A nanobody against a plasmid maintenance system killer protein

The target is a bacterial plasmid maintenance system killer protein. The site modelled here spans a helical face near its N-terminus and the neighbouring strands and loop.

Target sequence: MSERPVVLRAHRKLRLLNAASELNSLRVPPGNRLEKLVGDRAGQHSIRINDQYRICFIWTDTGPMDVEITDYH

Starting nanobody (VHH) binder: QVQLQESGGGLVQPGSSLRLSCAASGFPFFLYDMHWVRQAPGKGPEWVSIIELDPDTINYATSVKGRFSISRDNPSKTLYLQMNSLRPEDSAVYYCARLPNLGGYPDIDTLLKYRGQGTQVTVSS

Co-folded model of the target and the binder:
Amino acid sequence: MSERPVVLRAHRKLRLLNAASELNSLRVPPGNRLEKLVGDRAGQHSIRINDQYRICFIWTDTGPMDVEITDYH
Amino acid sequence: QVQLQESGGGLVQPGSSLRLSCAASGFPFFLYDMHWVRQAPGKGPEWVSIIELDPDTINYATSVKGRFSISRDNPSKTLYLQMNSLRPEDSAVYYCARLPNLGGYPDIDTLLKYRGQGTQVTVSS
Repeated sequence: MSERPVVLRAHRKLRLLNAASELNSLRVPPGNRLEKLVGDRAGQHSIRINDQYRICFIWTDTGPMDVEITDYH
Repeated sequence: QVQLQESGGGLVQPGSSLRLSCAASGFPFFLYDMHWVRQAPGKGPEWVSIIELDPDTINYATSVKGRFSISRDNPSKTLYLQMNSLRPEDSAVYYCARLPNLGGYPDIDTLLKYRGQGTQVTVSS
């Protein structure tokens, strides 16, 4: 039960990501904290699930690709 | 680093049971859908089963429904496939695969991109 709120939030964020028509749509709501990644993840972006987890992806002309859920390090 | 390691395969007779395990590490296992796929020599890859992150929605390929049972244990980050009433046509390399739930049904090529190294199941008299 303690993990259920995180699961529900991840579901909502994944659906939002999959439905987005353009990258900048993901700046709303601002809690997404859309971010361009650097270093080992250069070429990727992320949106926030919560303080511990984020969704990383490559944005392409046909939408998100290589979608990954990871924790913050 | 993300790792998926399948185990539990073997050589068994028709009608036997096997339980496959998939040990996962390096990612938040409880937030992913988990799948089993299999590939026999000379055949294309075949999707076998899914267990979703939440709610635990479970589905099977028609060819295994009623004989196979998928389960997961999120605390130990382990996926299972209980295979009962095994038939020669079940012989294949079995892979576990992880995928975020984006809605819809993922294609088999996408699942193969995120698979482990596989475990061999051979059903032969």

Both chains are numbered sequentially, without an antibody numbering scheme. All structures and binding effects here are predicted, not measured.

At the start, the binder's CDR1 loop lays P28, F30, L31 and Y32 on a patch around target V6, V7, Y53 and I69. CDR2 meets the helix, and CDR3 sets P100 and L102 against target L14 and V67. Each trial modifies the baseline, the best design so far, and its substitutions carry forward only if computed binding goes up.

Trial 1 makes G104R and Y105F, and computed binding goes up, so both stay. In CDR3, the glycine has no steady contact, whereas the long arginine hydrogen-bonds to target N18. Neither ring at 105 engages the target, making arginine the likelier contributor, though the pair is not separated.

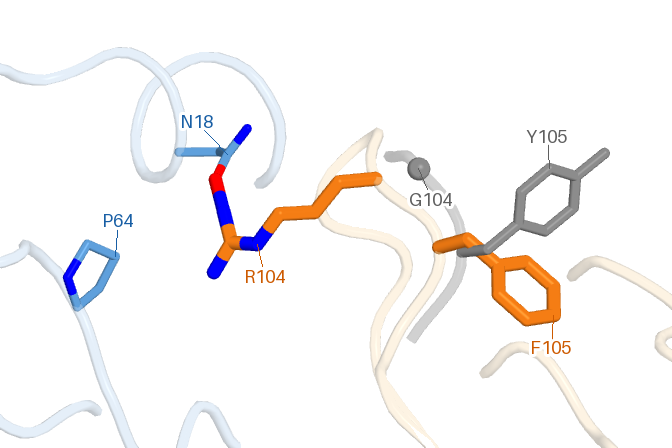
G104R and Y105F near target N18 and P64, with old side chains gray, new ones orange and target residues blue. Throughout, dashed lines are the polar contacts of just the one model drawn; the description keeps to bonds found in a majority of the models.

Trial 2 makes P28F and Y32M, and computed binding goes down sharply. In the baseline, P28 rests on target Y53 and I69, while Y32 packs against I69 and hydrogen-bonds to its backbone. The variant cannot be placed reliably, so crowding at 28 and loss of that bond are only possibilities.

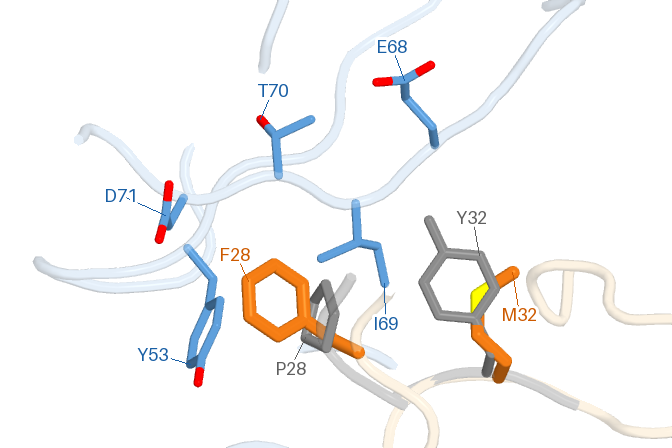
P28F and Y32M near target Y53 and I69.

With D54I and T57E in trial 3, computed binding goes up, giving a new baseline. In CDR2, an aspartate that by now lacks a steady partner becomes an isoleucine lying against target V7, L8 and H11, plausibly suiting this largely nonpolar surface. Binder L53 gains a backbone hydrogen bond to target R4. Position 57 makes no lasting contact in either model.

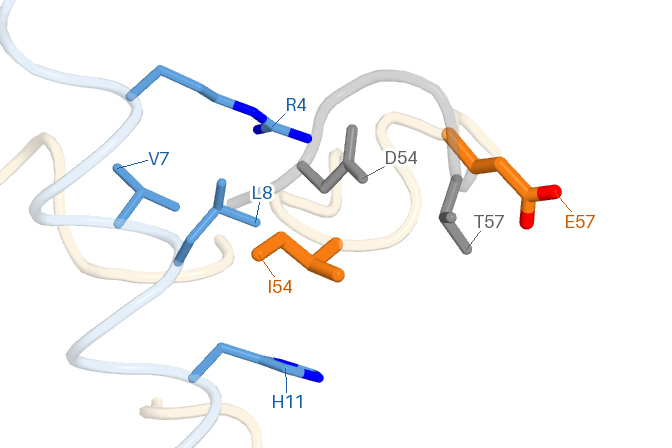
D54I and T57E near target R4, V7, L8 and H11.

Trial 4, I54S with P100Y, sends computed binding far down. Serine gives up the isoleucine's packing and only grazes target H11. Tyrosine keeps the proline's contact with target L14 but loses V67 and I69. A new salt bridge from binder R98 to target E68 apparently cannot compensate.

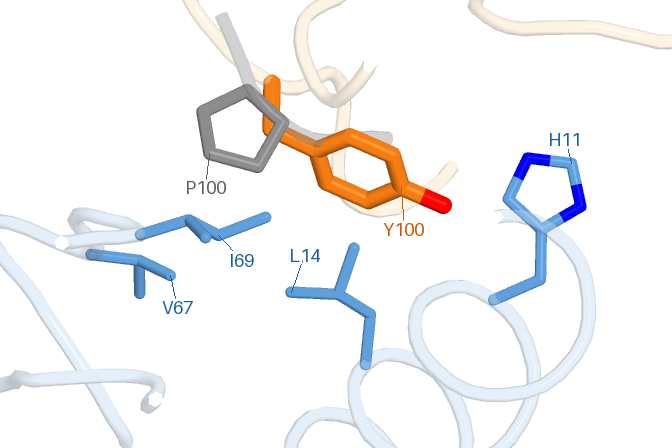
P100Y near target L14, V67 and I69.

Trial 5 pairs L53M with R104G, and computed binding drops steeply. Binder position 53 shifts from target V7 to A10 and H11 and loses its bond to R4. Glycine at 104 removes the bond to target N18, a loss consistent with trial 1, though either substitution could be responsible.

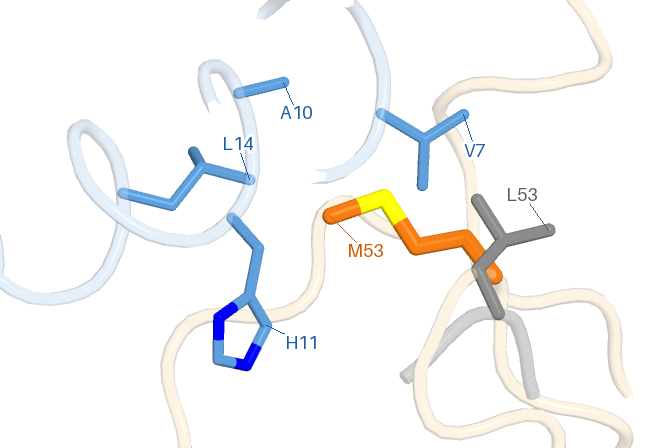
L53M near target V7, A10 and H11.

After I54L and K113H in trial 6, computed binding is much lower. Leucine retains target L8 and H11 but misses V7, suggesting that branching matters. In CDR3, the shorter, mostly neutral histidine loses the lysine's salt bridge to target D66.

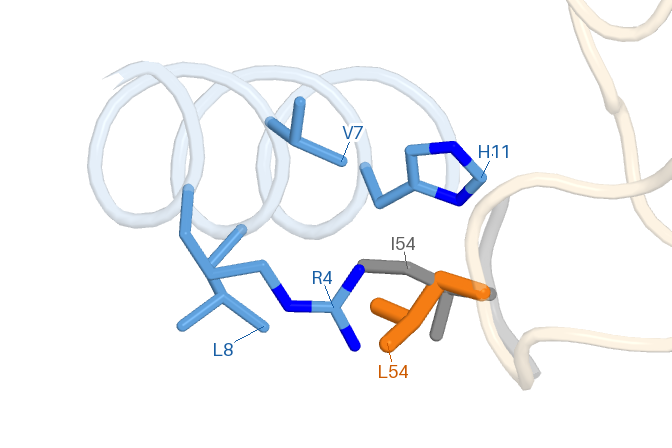
I54L near target V7, L8 and H11.

Trial 7 introduces Y32E and I54D, and computed binding goes down heavily. Acids replace the side chains that cover target I69 and the helix around V7 and L8. Burying charge on such surfaces is usually costly, but there is no trustworthy pose to check this against.

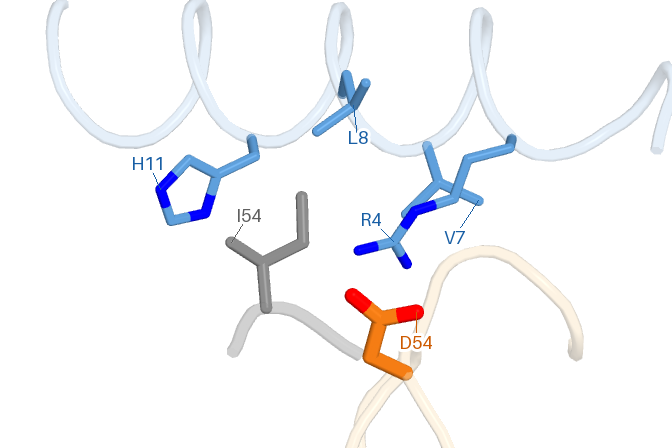
I54D, laid onto the earlier design's pose, near target V7, L8 and H11.

In trial 8, P28V and Y114M lower computed binding greatly. Valine keeps the proline's partners and adds target T70, but methionine loses the tyrosine's hydrogen bond to target D66. Binder P100 also comes off target L14, V67 and I69, which points to a disturbed CDR3.

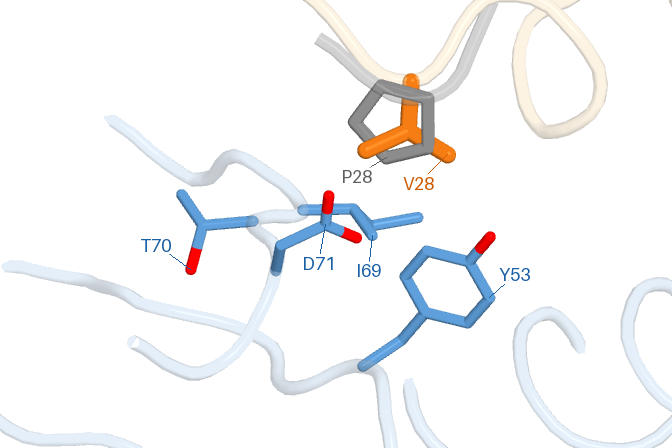
P28V near target Y53, I69 and T70.

Trial 9 brings D33W and P100F, and computed binding goes up, so both join the baseline. Phenylalanine covers target L14, V67 and I69, as proline does, and adds E68. Its broad ring plausibly fills the space between helix and strand better. W33 only brushes target L14, where aspartate has no steady contact, but may also contribute. Binder L102 gains target L17 and P64, while binder L53 leaves target R4 and V7 for A10.

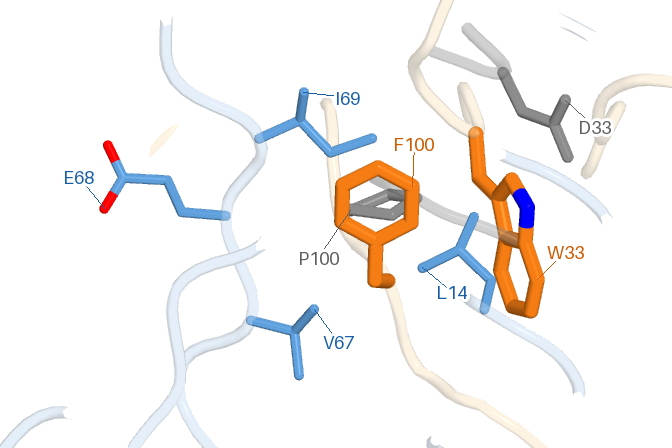
P100F and D33W near target L14, V67, E68 and I69.

Trial 10 makes L102V and G103T, and computed binding falls a long way. Leucine touches target L14, L17, N18, P64 and V67, and the shorter valine misses L17. Threonine adds little contact and may restrict the loop. Binder R104 loses the hydrogen bond it makes in this baseline to the backbone of target T62.

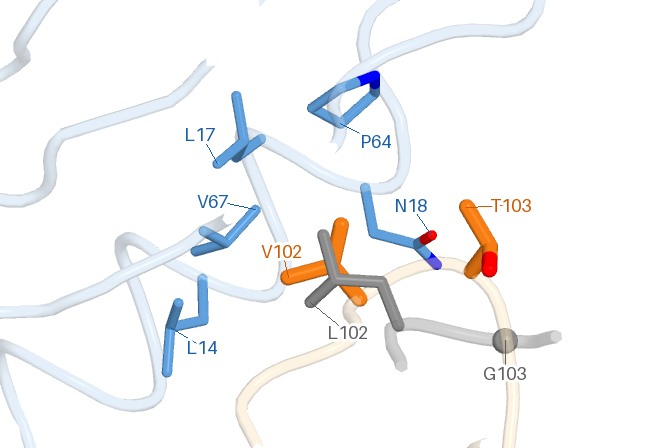
L102V and G103T near target L17, N18 and P64.

I54D and L102F, in trial 11, take computed binding sharply down. Aspartate loses the isoleucine's now light touch on target L8 and H11, while phenylalanine keeps all the leucine's partners. These contacts do not explain so large a drop.

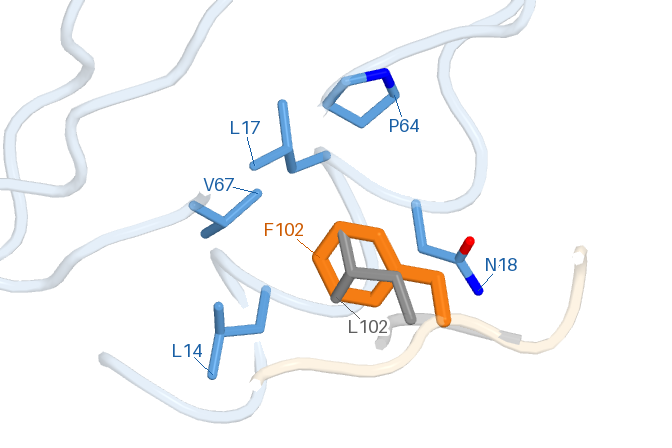
L102F near target L14, L17 and V67.

Trial 12 combines R98S and L102N, and computed binding goes far down. Serine cannot replace the arginine's salt bridge to target E68, and asparagine puts a polar amide where leucine meets mostly nonpolar residues. Both explanations are tentative, because the variant's placement is uncertain.

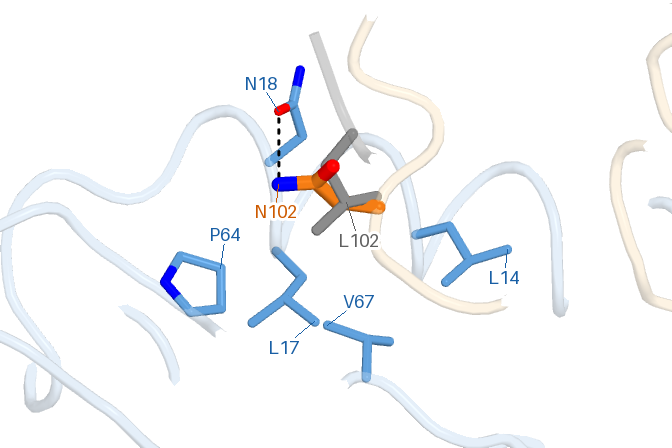
L102N near target L14, L17 and V67.

Trial 13 restores starting residues through I54D and F100P, with a large fall in computed binding. Aspartate only skims target R4, proline loses target E68, and binder L102 lets go of target L17 and P64. Since W33 remains, this hints that F100 helps seat L102.

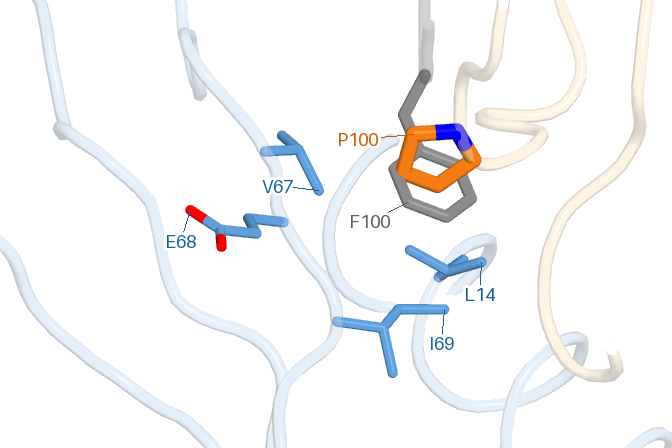
F100P near target L14, V67, E68 and I69.

With I54Y and F100V in trial 14, computed binding goes down steeply. Tyrosine settles on target R4 and V7 instead of L8 and H11. Valine keeps the phenylalanine's partners, yet binder L102 loses target P64 and binder R104 loses target T62. The smaller side chain may support CDR3 less well.

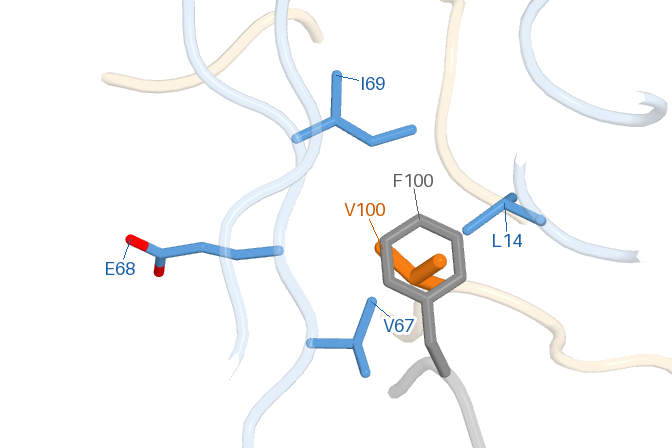
F100V near target L14, V67, E68 and I69.

Trial 15 makes F30N and R104L, leaving computed binding far lower. The phenylalanine spans target E3, V6, V7 and Y53, whereas the small, polar asparagine reaches only V7. Leucine's side chain cannot donate a hydrogen bond to target T62, and binder L102 loses target L14 and P64.

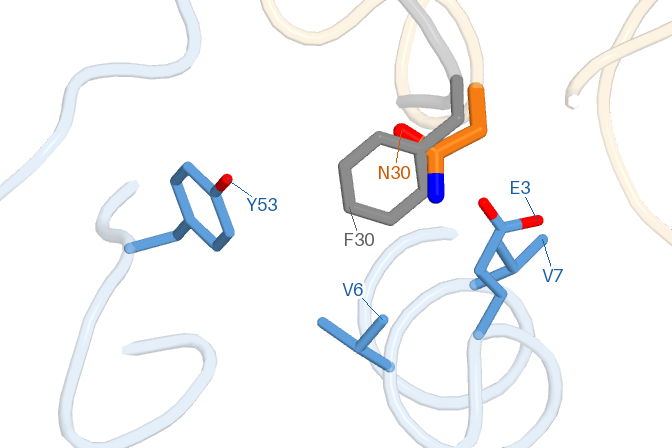
F30N near target E3, V6, V7 and Y53.

In trial 16, L102S and R104Q drive computed binding down heavily. Neither new residue holds a contact, so the leucine's packing and the arginine's bond to target T62 both vanish. Serine is probably too small and polar, and glutamine may lack the reach.

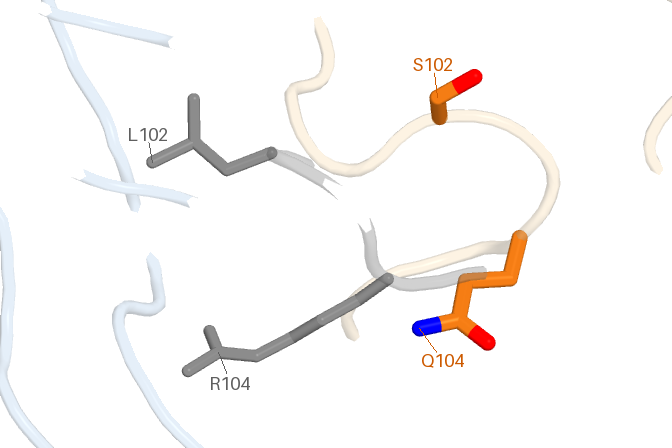
L102S and R104Q, with the old binder laid onto the new pose and no target residue near enough to draw.

Trial 17 pairs L53Y with L102F, and computed binding goes down greatly. Binder position 53 moves from target A10 and H11 to V7. Phenylalanine at 102 keeps only target L14 and N18, and binder R104 loses its bond. As trial 11 also allows, a ring may fit poorly at 102.

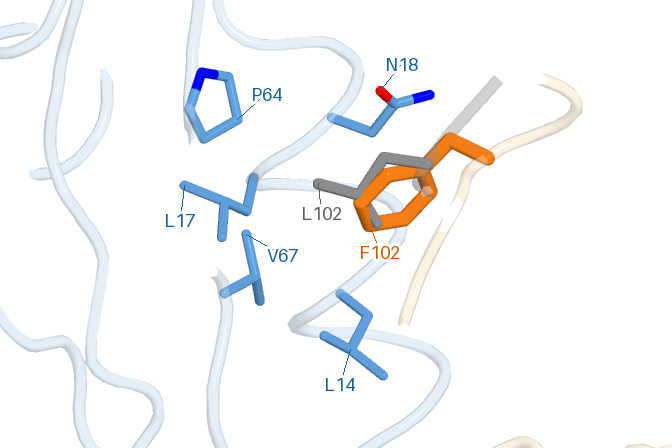
L102F near target L14, L17, N18, P64 and V67.

The best design is the baseline from trial 9, carrying D33W, D54I, T57E, P100F, G104R and Y105F. Its computed binding is far above the start's, and its interface is predicted with confidence.

Final sequence: QVQLQESGGGLVQPGSSLRLSCAASGFPFFLYWMHWVRQAPGKGPEWVSIIELIPDEINYATSVKGRFSISRDNPSKTLYLQMNSLRPEDSAVYYCARLFNLGRFPDIDTLLKYRGQGTQVTVSS

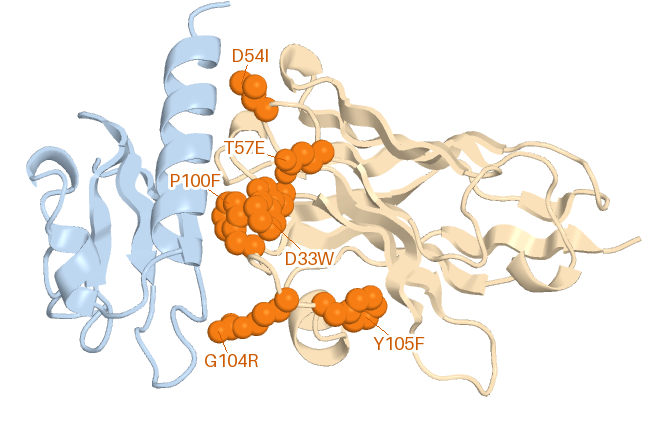
The final complex, with the target pale blue, the binder pale orange and side chains that differ from the start as orange spheres.

The predictions favor a binder with a closely fitted nonpolar centre, although paired substitutions leave individual contributions uncertain. In CDR1, that means P28, F30 and L31 over the patch around target V6, V7 and Y53, with Y32 bonded to the backbone of target I69. CDR2 does best with aliphatic L53 and I54 by the helix, and CDR3 with phenylalanine at 100 and leucine at 102 around target L14 and V67.

Around that centre, the favored design uses long charged side chains: binder E57 pairs with target R15 in the final model, binder R98 with target E68, and binder R104 with the backbone of target T62. The predictions argue against small polar or acidic residues at binder positions 30, 32, 54 and 102, and against shortening R104. They also caution against treating hydrophobic residues as interchangeable at 53, 54, 100 and 102, where shape appears to matter.